A minibinder against a lasso peptide biosynthesis B2 protein

The starting design was an 85-residue minibinder that sat against the lasso peptide biosynthesis B2 protein from Sphingomonadales, holding it with an N-terminal loop, two helices and a short strand. All structures and binding effects described here were predicted by computation, and none was measured experimentally.

Target sequence: MHVSRITILQYILMVPLTEIGIRVWGLKMTWRMLNAIALPASRQLEAAETEVKSHLSGLKRARRIMPIKGKCLARSLVFWWQLERRGLHATLNIGVRKKKMFRAHAWLEYEGLVLNADQQVREKYKSIAEFHQPKDMT

Starting binder: DDEDDIQFFFKNEREYRRALRIARRLKSRLPGLSDEDLMALADVALSLFLAYETNDDGFTVKTDDVDDIDDFVDFVVRALERLRR

Folding the sequences together gives this model.
């Protein structure tokens, strides 16, 4: 399934803007801005996994040409936002690890599928926080 | 190939000083980490906790008992210790 050109364009624009927002206003304000423009929609479940994978492909293609390549958190947040706008409810995970050095990473999971990270990310990192629909909307 | 670190930036001197105080307290608990790593840990923990405080954005931390930043930092340290690496 081919990802739409509009979807690729949205990633090219939104990931750099989100990265700038995190750097200028922080995670909290940037999240609020994204939520203000999110419009959830119902989706047919039989096509959901295919649509999630096509969005992952679109993000990867957009990253090759975008002017400011966001960090994993900015990319994951825009990916999450795009899926939520389409009624696809993924979980954004933030995990930590210590081996020789401290590292933190962000990735999405959809119904048990790790999307924008190595398959072994859940073995390498301990998830300490997650991003999901606001509690008063569940 | 797309794997990189989470990075936050402190928005003001107060946030920087808070992270520095957290990093200094952690040095005895995590002696294997450099000062740079301790600051990175403090940066991540503080930034996530500040985002969590709003609770109106659907952001959840994976522990039950977070009353303040020290509780969340303790949780992060315990999570790292369980990884045993």
């Amino acid at each position: 399934m081919h990802v739409s050109r509009i979807t690729i364009l949205q990633y090219i624009l939104m990931v750099p803007l989100t990265e700038i927002g995190i750097r200028v206003w922080g995670l909290k304000m940037t999240w609020r801005m994204l939520n203000a423009i999110a419009l959830p929609a119902s989706r047919q479940l039989e096509a959901a996994e295919t649509e999630v994978k096509s969005h992952l492909s679109g993000l990867k293609r957009a990253r090759r040409i975008m002017p400011i390549k966001g960090k994993c958190l900015a990319r994951s947040l825009v990916f999450w936002w795009q899926l939520e706008r389409r009624g696809l409810h993924a979980t954004l995970n933030i995990g930590v690890r210590k081996k020789k050095m401290f590292r933190a990473h962000a990735w999405l999971e959809y119904e048990g599928l790790v999307l924008n990270a190595d398959q072994q990310v859940r073995e390498k990192y301990k998830s300490i926080a997650e991003f999901h629909q606001p509690k008063d909307m569940t | 190939d797309d794997e990189d670190d989470i990075q936050f930036f402190f928005k003001n001197e107060r946030e920087y000083r808070r992270a520095l105080r957290i990093a200094r307290r952690l040095k005895s608990r995590l002696p294997g980490l450099s000062d740079e790593d301790l600051m990175a840990l403090a940066d991540v923990a503080l930034s996530l906790f500040l985002a969590y405080e709003t609770n109106d954005d659907g952001f959840t931390v994976k522990t039950d008992d977070v009353d303040d930043i020290d509780d969340f930092v303790d949780f992060v340290v315990r999570a790292l210790e369980r990884l045993r690496r």

In the binder's acidic N-terminal loop, D4 and D5 paired with target R75 and R103, while I6 nestled among target L73, I94 and A104 to A106. Binder helix 2 covered target F102, helix 3 lay over target V96 and I128, and binder residues 58 to 62 made backbone hydrogen bonds to target I128, E130 and H132. Each candidate carried substitutions in the parent sequence, meaning the best binder up to that point.

L50I with F75A made the modelled interaction much weaker, leaving no reliable pose. L50 had only grazed target K28, whereas F75 in helix 3 had rested on target I128, so removing that ring was the likelier cause.

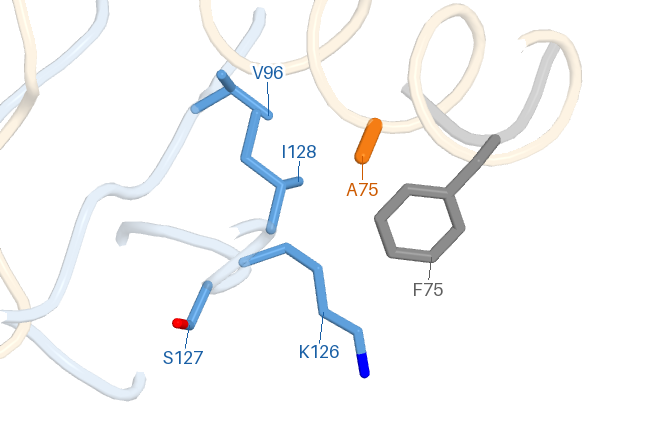
F75A laid onto the earlier pose near target K126 and I128, with the old side chain gray, the new one orange and target residues blue. These views use one predicted model apiece and draw its polar contacts as dashes; only those that persist from model to model count as bonds in the text.

With F9L and L80Y, the modelled interaction was again far weaker and the placement uncertain. Loop residue F9 had leaned on target R23, and L80 in helix 3 had fitted among target V96, R97, K98 and F102. Tyrosine may have been too bulky for that space.

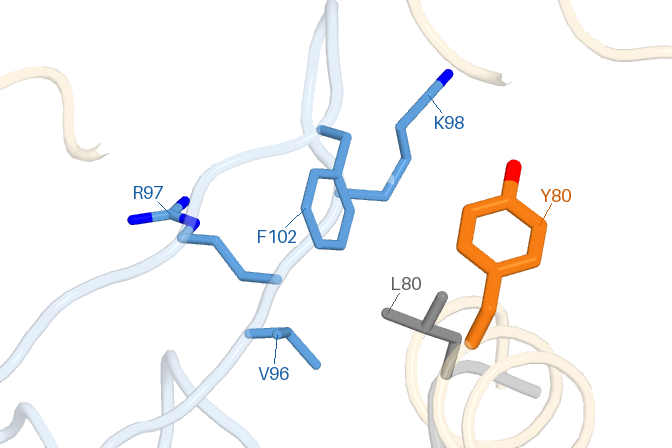
L80Y beside target V96, R97, K98 and F102.

D4S and A40G greatly weakened the modelled interaction, and no dependable pose emerged. Serine could not reproduce the salt bridge from D4 to target R75. Glycine removed the methyl group that had met target F102 and may also have loosened helix 2.

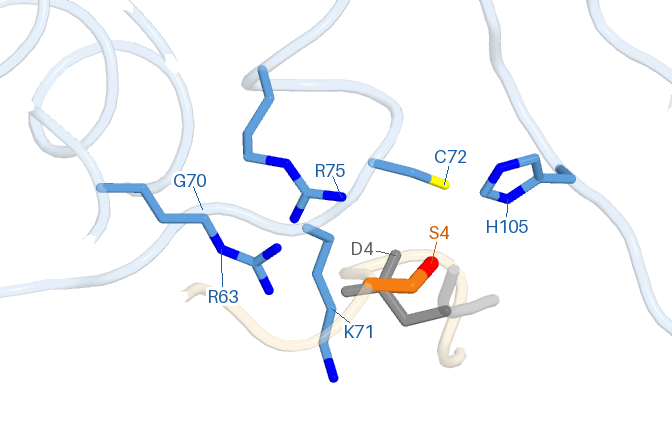
D4S laid onto the earlier pose near target C72, R75 and H105.

The candidate carrying L41E and L50Y had a much weaker modelled interaction and could not be placed with confidence. Position 50 had been peripheral, but L41 in helix 2 had lain against target F102, where a carboxylate would probably be a poor partner for the ring.

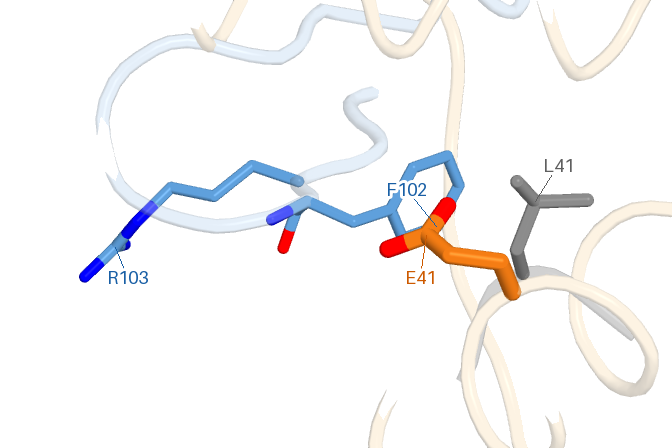
L41E laid onto the earlier pose beside target F102 and R103.

D5W with I6L left the modelled interaction far weaker, also without a trustworthy pose. Tryptophan removed the charge that had paired with target R103, and leucine changed the branching of the side chain seated against target L73 and I94. Either could have unsettled the loop.

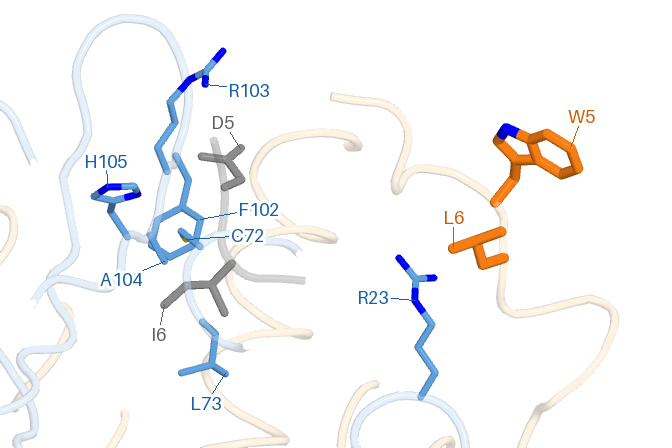
D5W and I6L laid onto the earlier pose near target L73, R103 and A104.

A51M and V61L strengthened the modelled interaction, and both entered the parent sequence. In helix 2, alanine had reached only target L27, while methionine extended to K28, W31 and F131 as well. Strand position 61 still just brushed the target, and elsewhere binder L48 gained target A129 and binder F72 gained target I128. Filling the largely hydrophobic space around position 51 was the plausible benefit, though the substitutions were not tested separately.

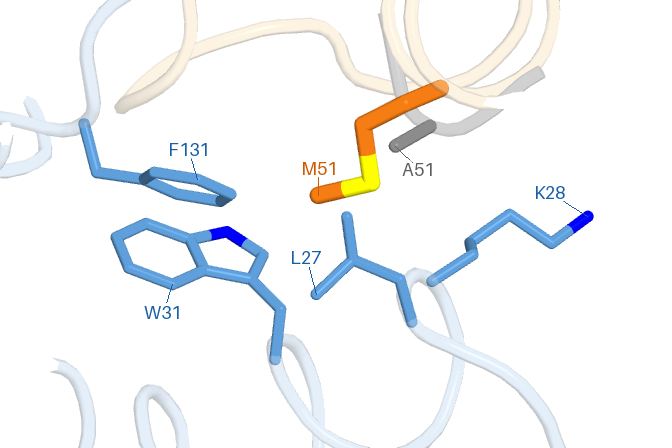
A51M among target L27, K28, W31 and F131.

After D5E and F59N, the modelled interaction became much weaker and the pose unreliable. Glutamate kept the charge that had faced target R103, on a longer arm. Asparagine was the more drastic change, removing the ring through which the binder's strand had packed against target A129, E130 and F131.

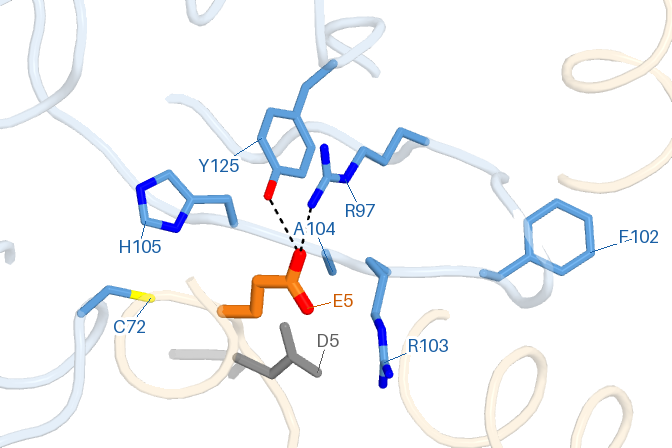
D5E near target R103, A104 and H105.

Combining D5V with T54V weakened the modelled interaction sharply. V5 still touched target R103 but had no salt bridge, and V54 in helix 2 lost the threonine's contact with target K28. Both positions had faced basic residues, which may have preferred polar neighbours.

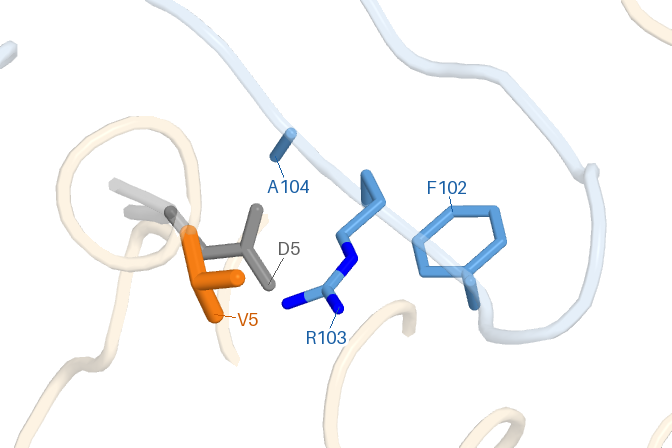
D5V beside target F102, R103 and A104.

E3P together with D5N gave a stronger modelled interaction, and this candidate became the parent sequence. E3 had scarcely met target R103, whereas the backbone of P3 hydrogen-bonded to target C72 and R75. N5 stayed against target R103 and traded the salt bridge for a hydrogen bond to the backbone of target A104. Proline may have helped fix the loop's shape, and in this setting position 5 did not need a charge.

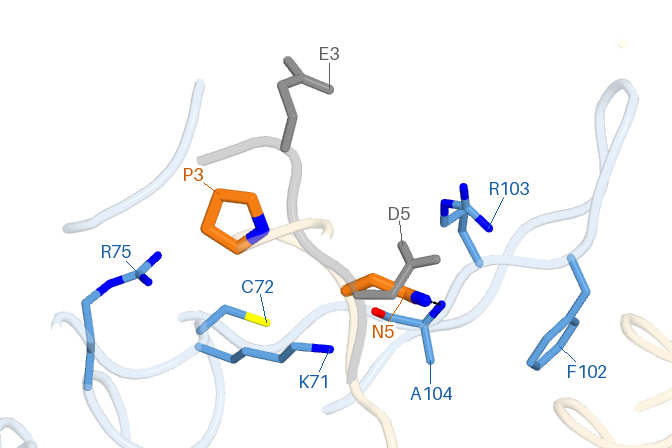
E3P and D5N with target C72, R75, R103 and A104.

D2E and L30M weakened the modelled interaction. M30 touched target K98 as leucine had, but E2 lost the salt bridge that D2 now made with target R103. The backbone hydrogen bonds from binder P3 and D4 also disappeared, suggesting that even an extra methylene could disturb this loop.

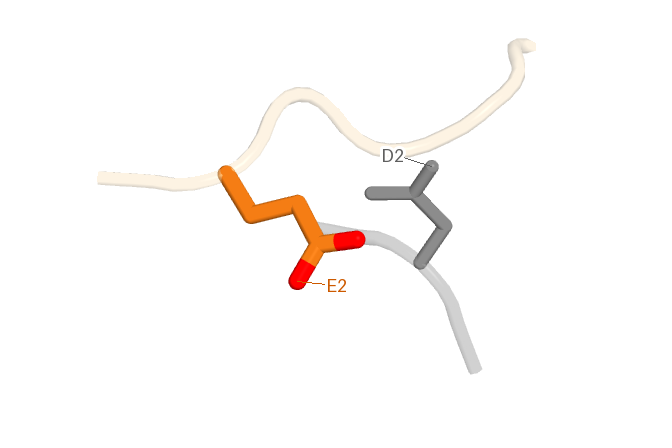
D2E, with the old binder laid onto the new pose and no target residue near enough to draw.

With D37E and F72M, the modelled interaction came out weaker. E37 in helix 2 kept its contacts with target M101 and F102 and added a hydrogen bond to the latter's backbone. However, M72 in helix 3 let go of target I128, and binder L30, L33 and V44 each lost packing, which may have outweighed the gain.

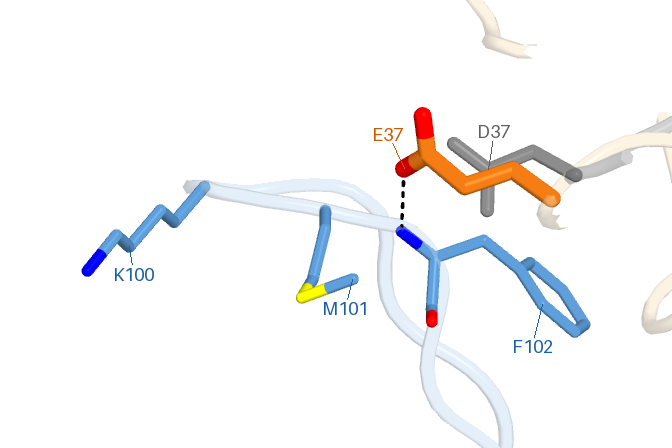
D37E beside target K100, M101 and F102.

I6W paired with R85W also produced a weaker modelled interaction. Position 85 hardly engaged the target in either form. W6 occupied roughly the isoleucine's site but lost target A106 and the backbone hydrogen bond to A104, while binder P3 and D4 lost their bonds to target R75. The large indole probably displaced the loop.

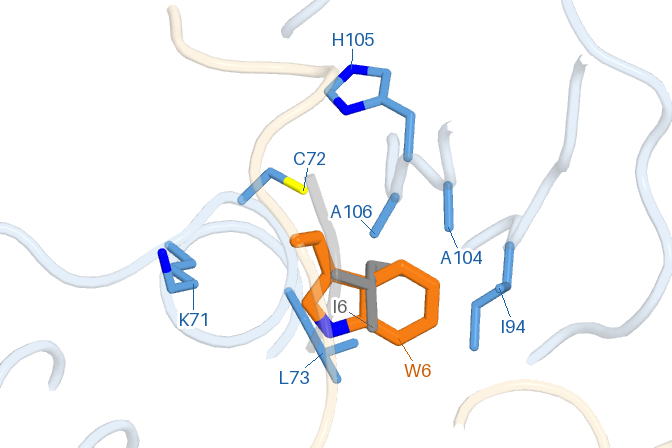
I6W among target C72, L73, I94, A104 and H105.

L33Y and D56V made the modelled interaction stronger and were carried forward in the parent sequence. Both lay in loops. Y33 kept target K98 but gave up M101, while V56 settled against target K28 and W31, where aspartate had only skimmed W31 and R32. Binder D37 and D57 also gained hydrogen bonds to target F102 and W31, respectively. A small nonpolar group plausibly suited the tryptophan ring and lysine stem, although its share could not be separated from the tyrosine's.

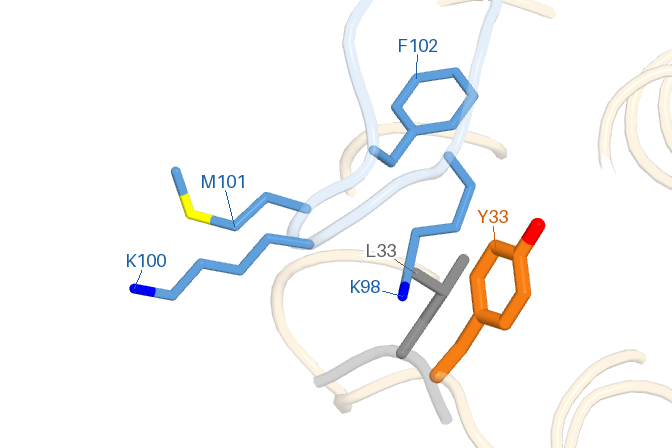
L33Y near target K98, M101 and F102.

N5M with D57M led to a far weaker modelled interaction. The methionines still touched target R103 and P134, but the hydrogen bonds from N5 to target A104 and from D57 to target K135 vanished, as did that from binder P3 to target R75. Packing alone apparently could not replace polar side chains that bonded to the target's backbone.

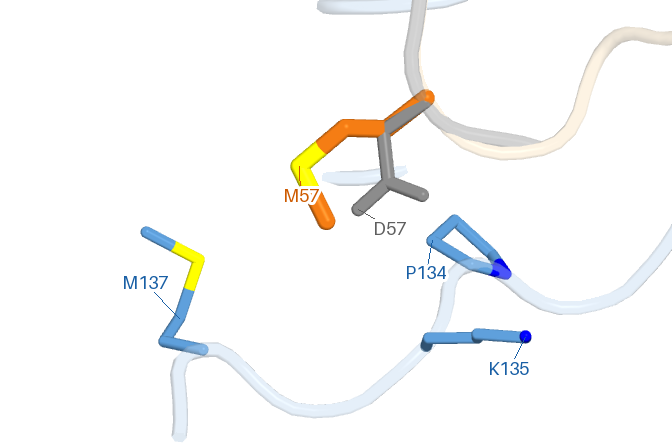
D57M beside target P134, K135 and M137.

P3R and L48V weakened the modelled interaction. R3 kept the backbone bond to target C72, but lost the one to R75 and brought a positive charge close to target R63. In helix 2, the shorter V48 retained target I94 but no longer reached I128 or A129. Repulsion and lost packing could both have contributed.

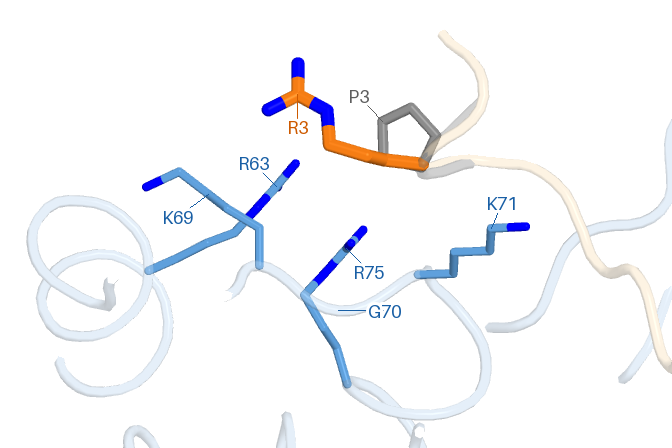
P3R near target R63, K71 and R75.

For I6T with T60V, the modelled interaction was weaker. Both backbone hydrogen bonds survived, and strand position 60 moved its packing from target H132 to E130. T6, however, touched only target A104, having lost L73, I94, H105 and A106. Threonine was probably too small and polar for the pocket.

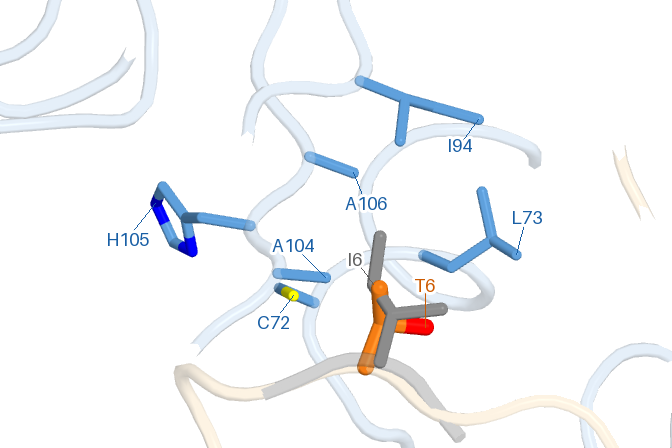
I6T with target L73, I94, A104, H105 and A106.

Introducing L41Q and L61F weakened the modelled interaction greatly. Locally both looked productive: Q41 added target M101 and a hydrogen bond to the backbone of F102, and F61 made fuller contact with target I128 and A129. Yet binder D37 and A40 lost their hold on target F102, so the new contacts may have come at the expense of helix 2's fit around that ring.

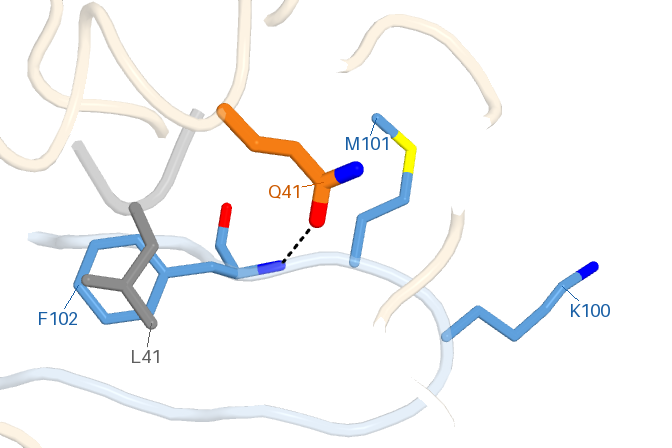
L41Q near target M101 and F102, with the old binder laid onto the new pose.

L41F and V76A left the modelled interaction essentially unchanged, and the parent sequence was retained. F41 covered target F102 as leucine had, while A76 in helix 3 nearly withdrew from target I128. Taken with the glutamate and glutamine candidates, this suggested that hydrophobicity mattered more than exact shape at position 41.

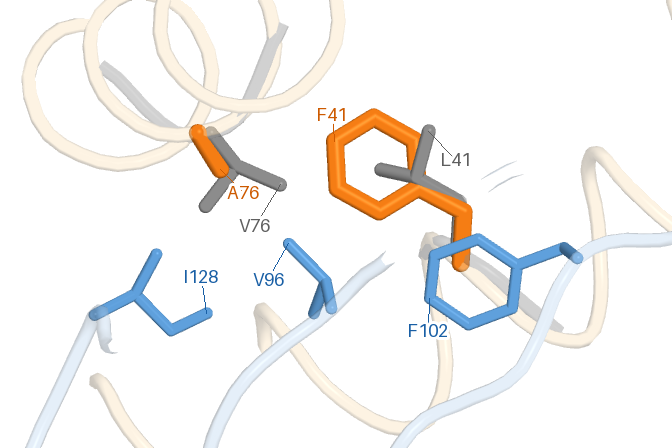
L41F and V76A with target V96, F102 and I128.

Y33W with M51H made the modelled interaction much weaker. W33 added target F102 to its contact with K98, and H51 added target W31 to the methionine's partners, while binder L48 lost target A129. These contacts did not explain so large a decline, though partly burying a polar histidine was one possible cost.

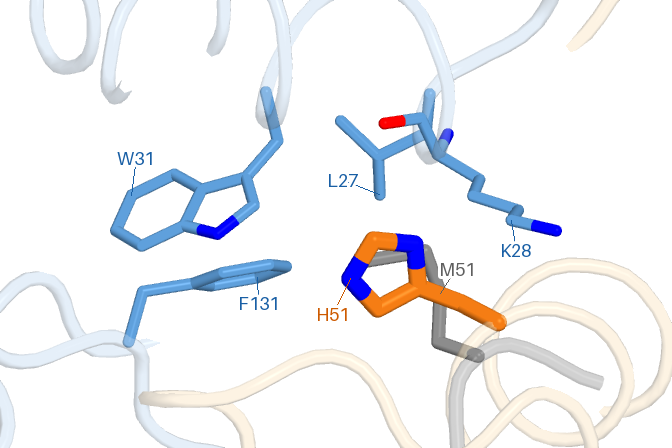
M51H among target L27, K28, W31 and F131.

The best design overall carried E3P, D5N, L33Y, A51M, D56V and V61L. Its modelled interaction was far stronger than the starting design's, and its interface was confidently predicted.

Final binder: DDPDNIQFFFKNEREYRRALRIARRLKSRLPGYSDEDLMALADVALSLFLMYETNVDGFTLKTDDVDDIDDFVDFVVRALERLRR

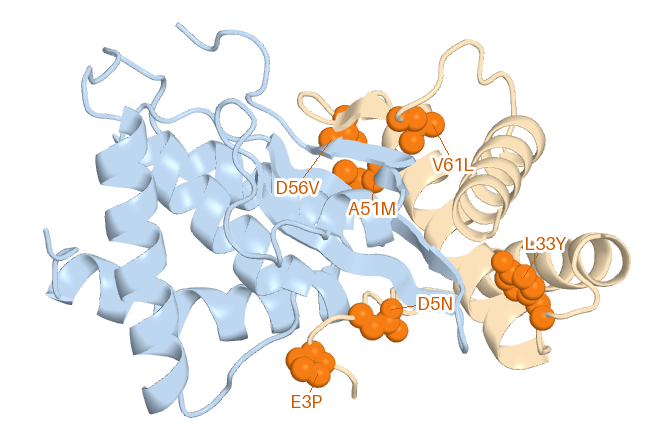
The final complex, with the target pale blue, the binder pale orange and the side chains that differ from the start as orange spheres.

The predictions favored a binder whose N-terminal loop fitted closely along the target's backbone, with aspartates at 2 and 4 facing target R103 and R75, proline at 3, a hydrogen-bonding asparagine at 5, and isoleucine at 6 against target L73 and I94. On the helices they favored hydrophobic side chains: leucine or phenylalanine at 41 and leucine at 80 around target F102, leucine at 48 and phenylalanines at 72 and 75 over target I128, and methionine at 51 toward target L27 and F131. Around the binder's paired strand, the preferred arrangement put V56 against target W31, D57 by the backbone of target K135, and F59 on target F131.

Because the substitutions came in pairs, these individual preferences remain inferences. With that caution, the predictions argued against polar residues at binder positions 41, 51 and 59, trimming the large hydrophobic anchors, reshaping position 6, and placing a nonpolar residue at 5 or a positive charge at 3. Added contacts offered no predicted advantage in candidates that disturbed the N-terminal loop's hydrogen bonds or the grip of helix 2 on target F102.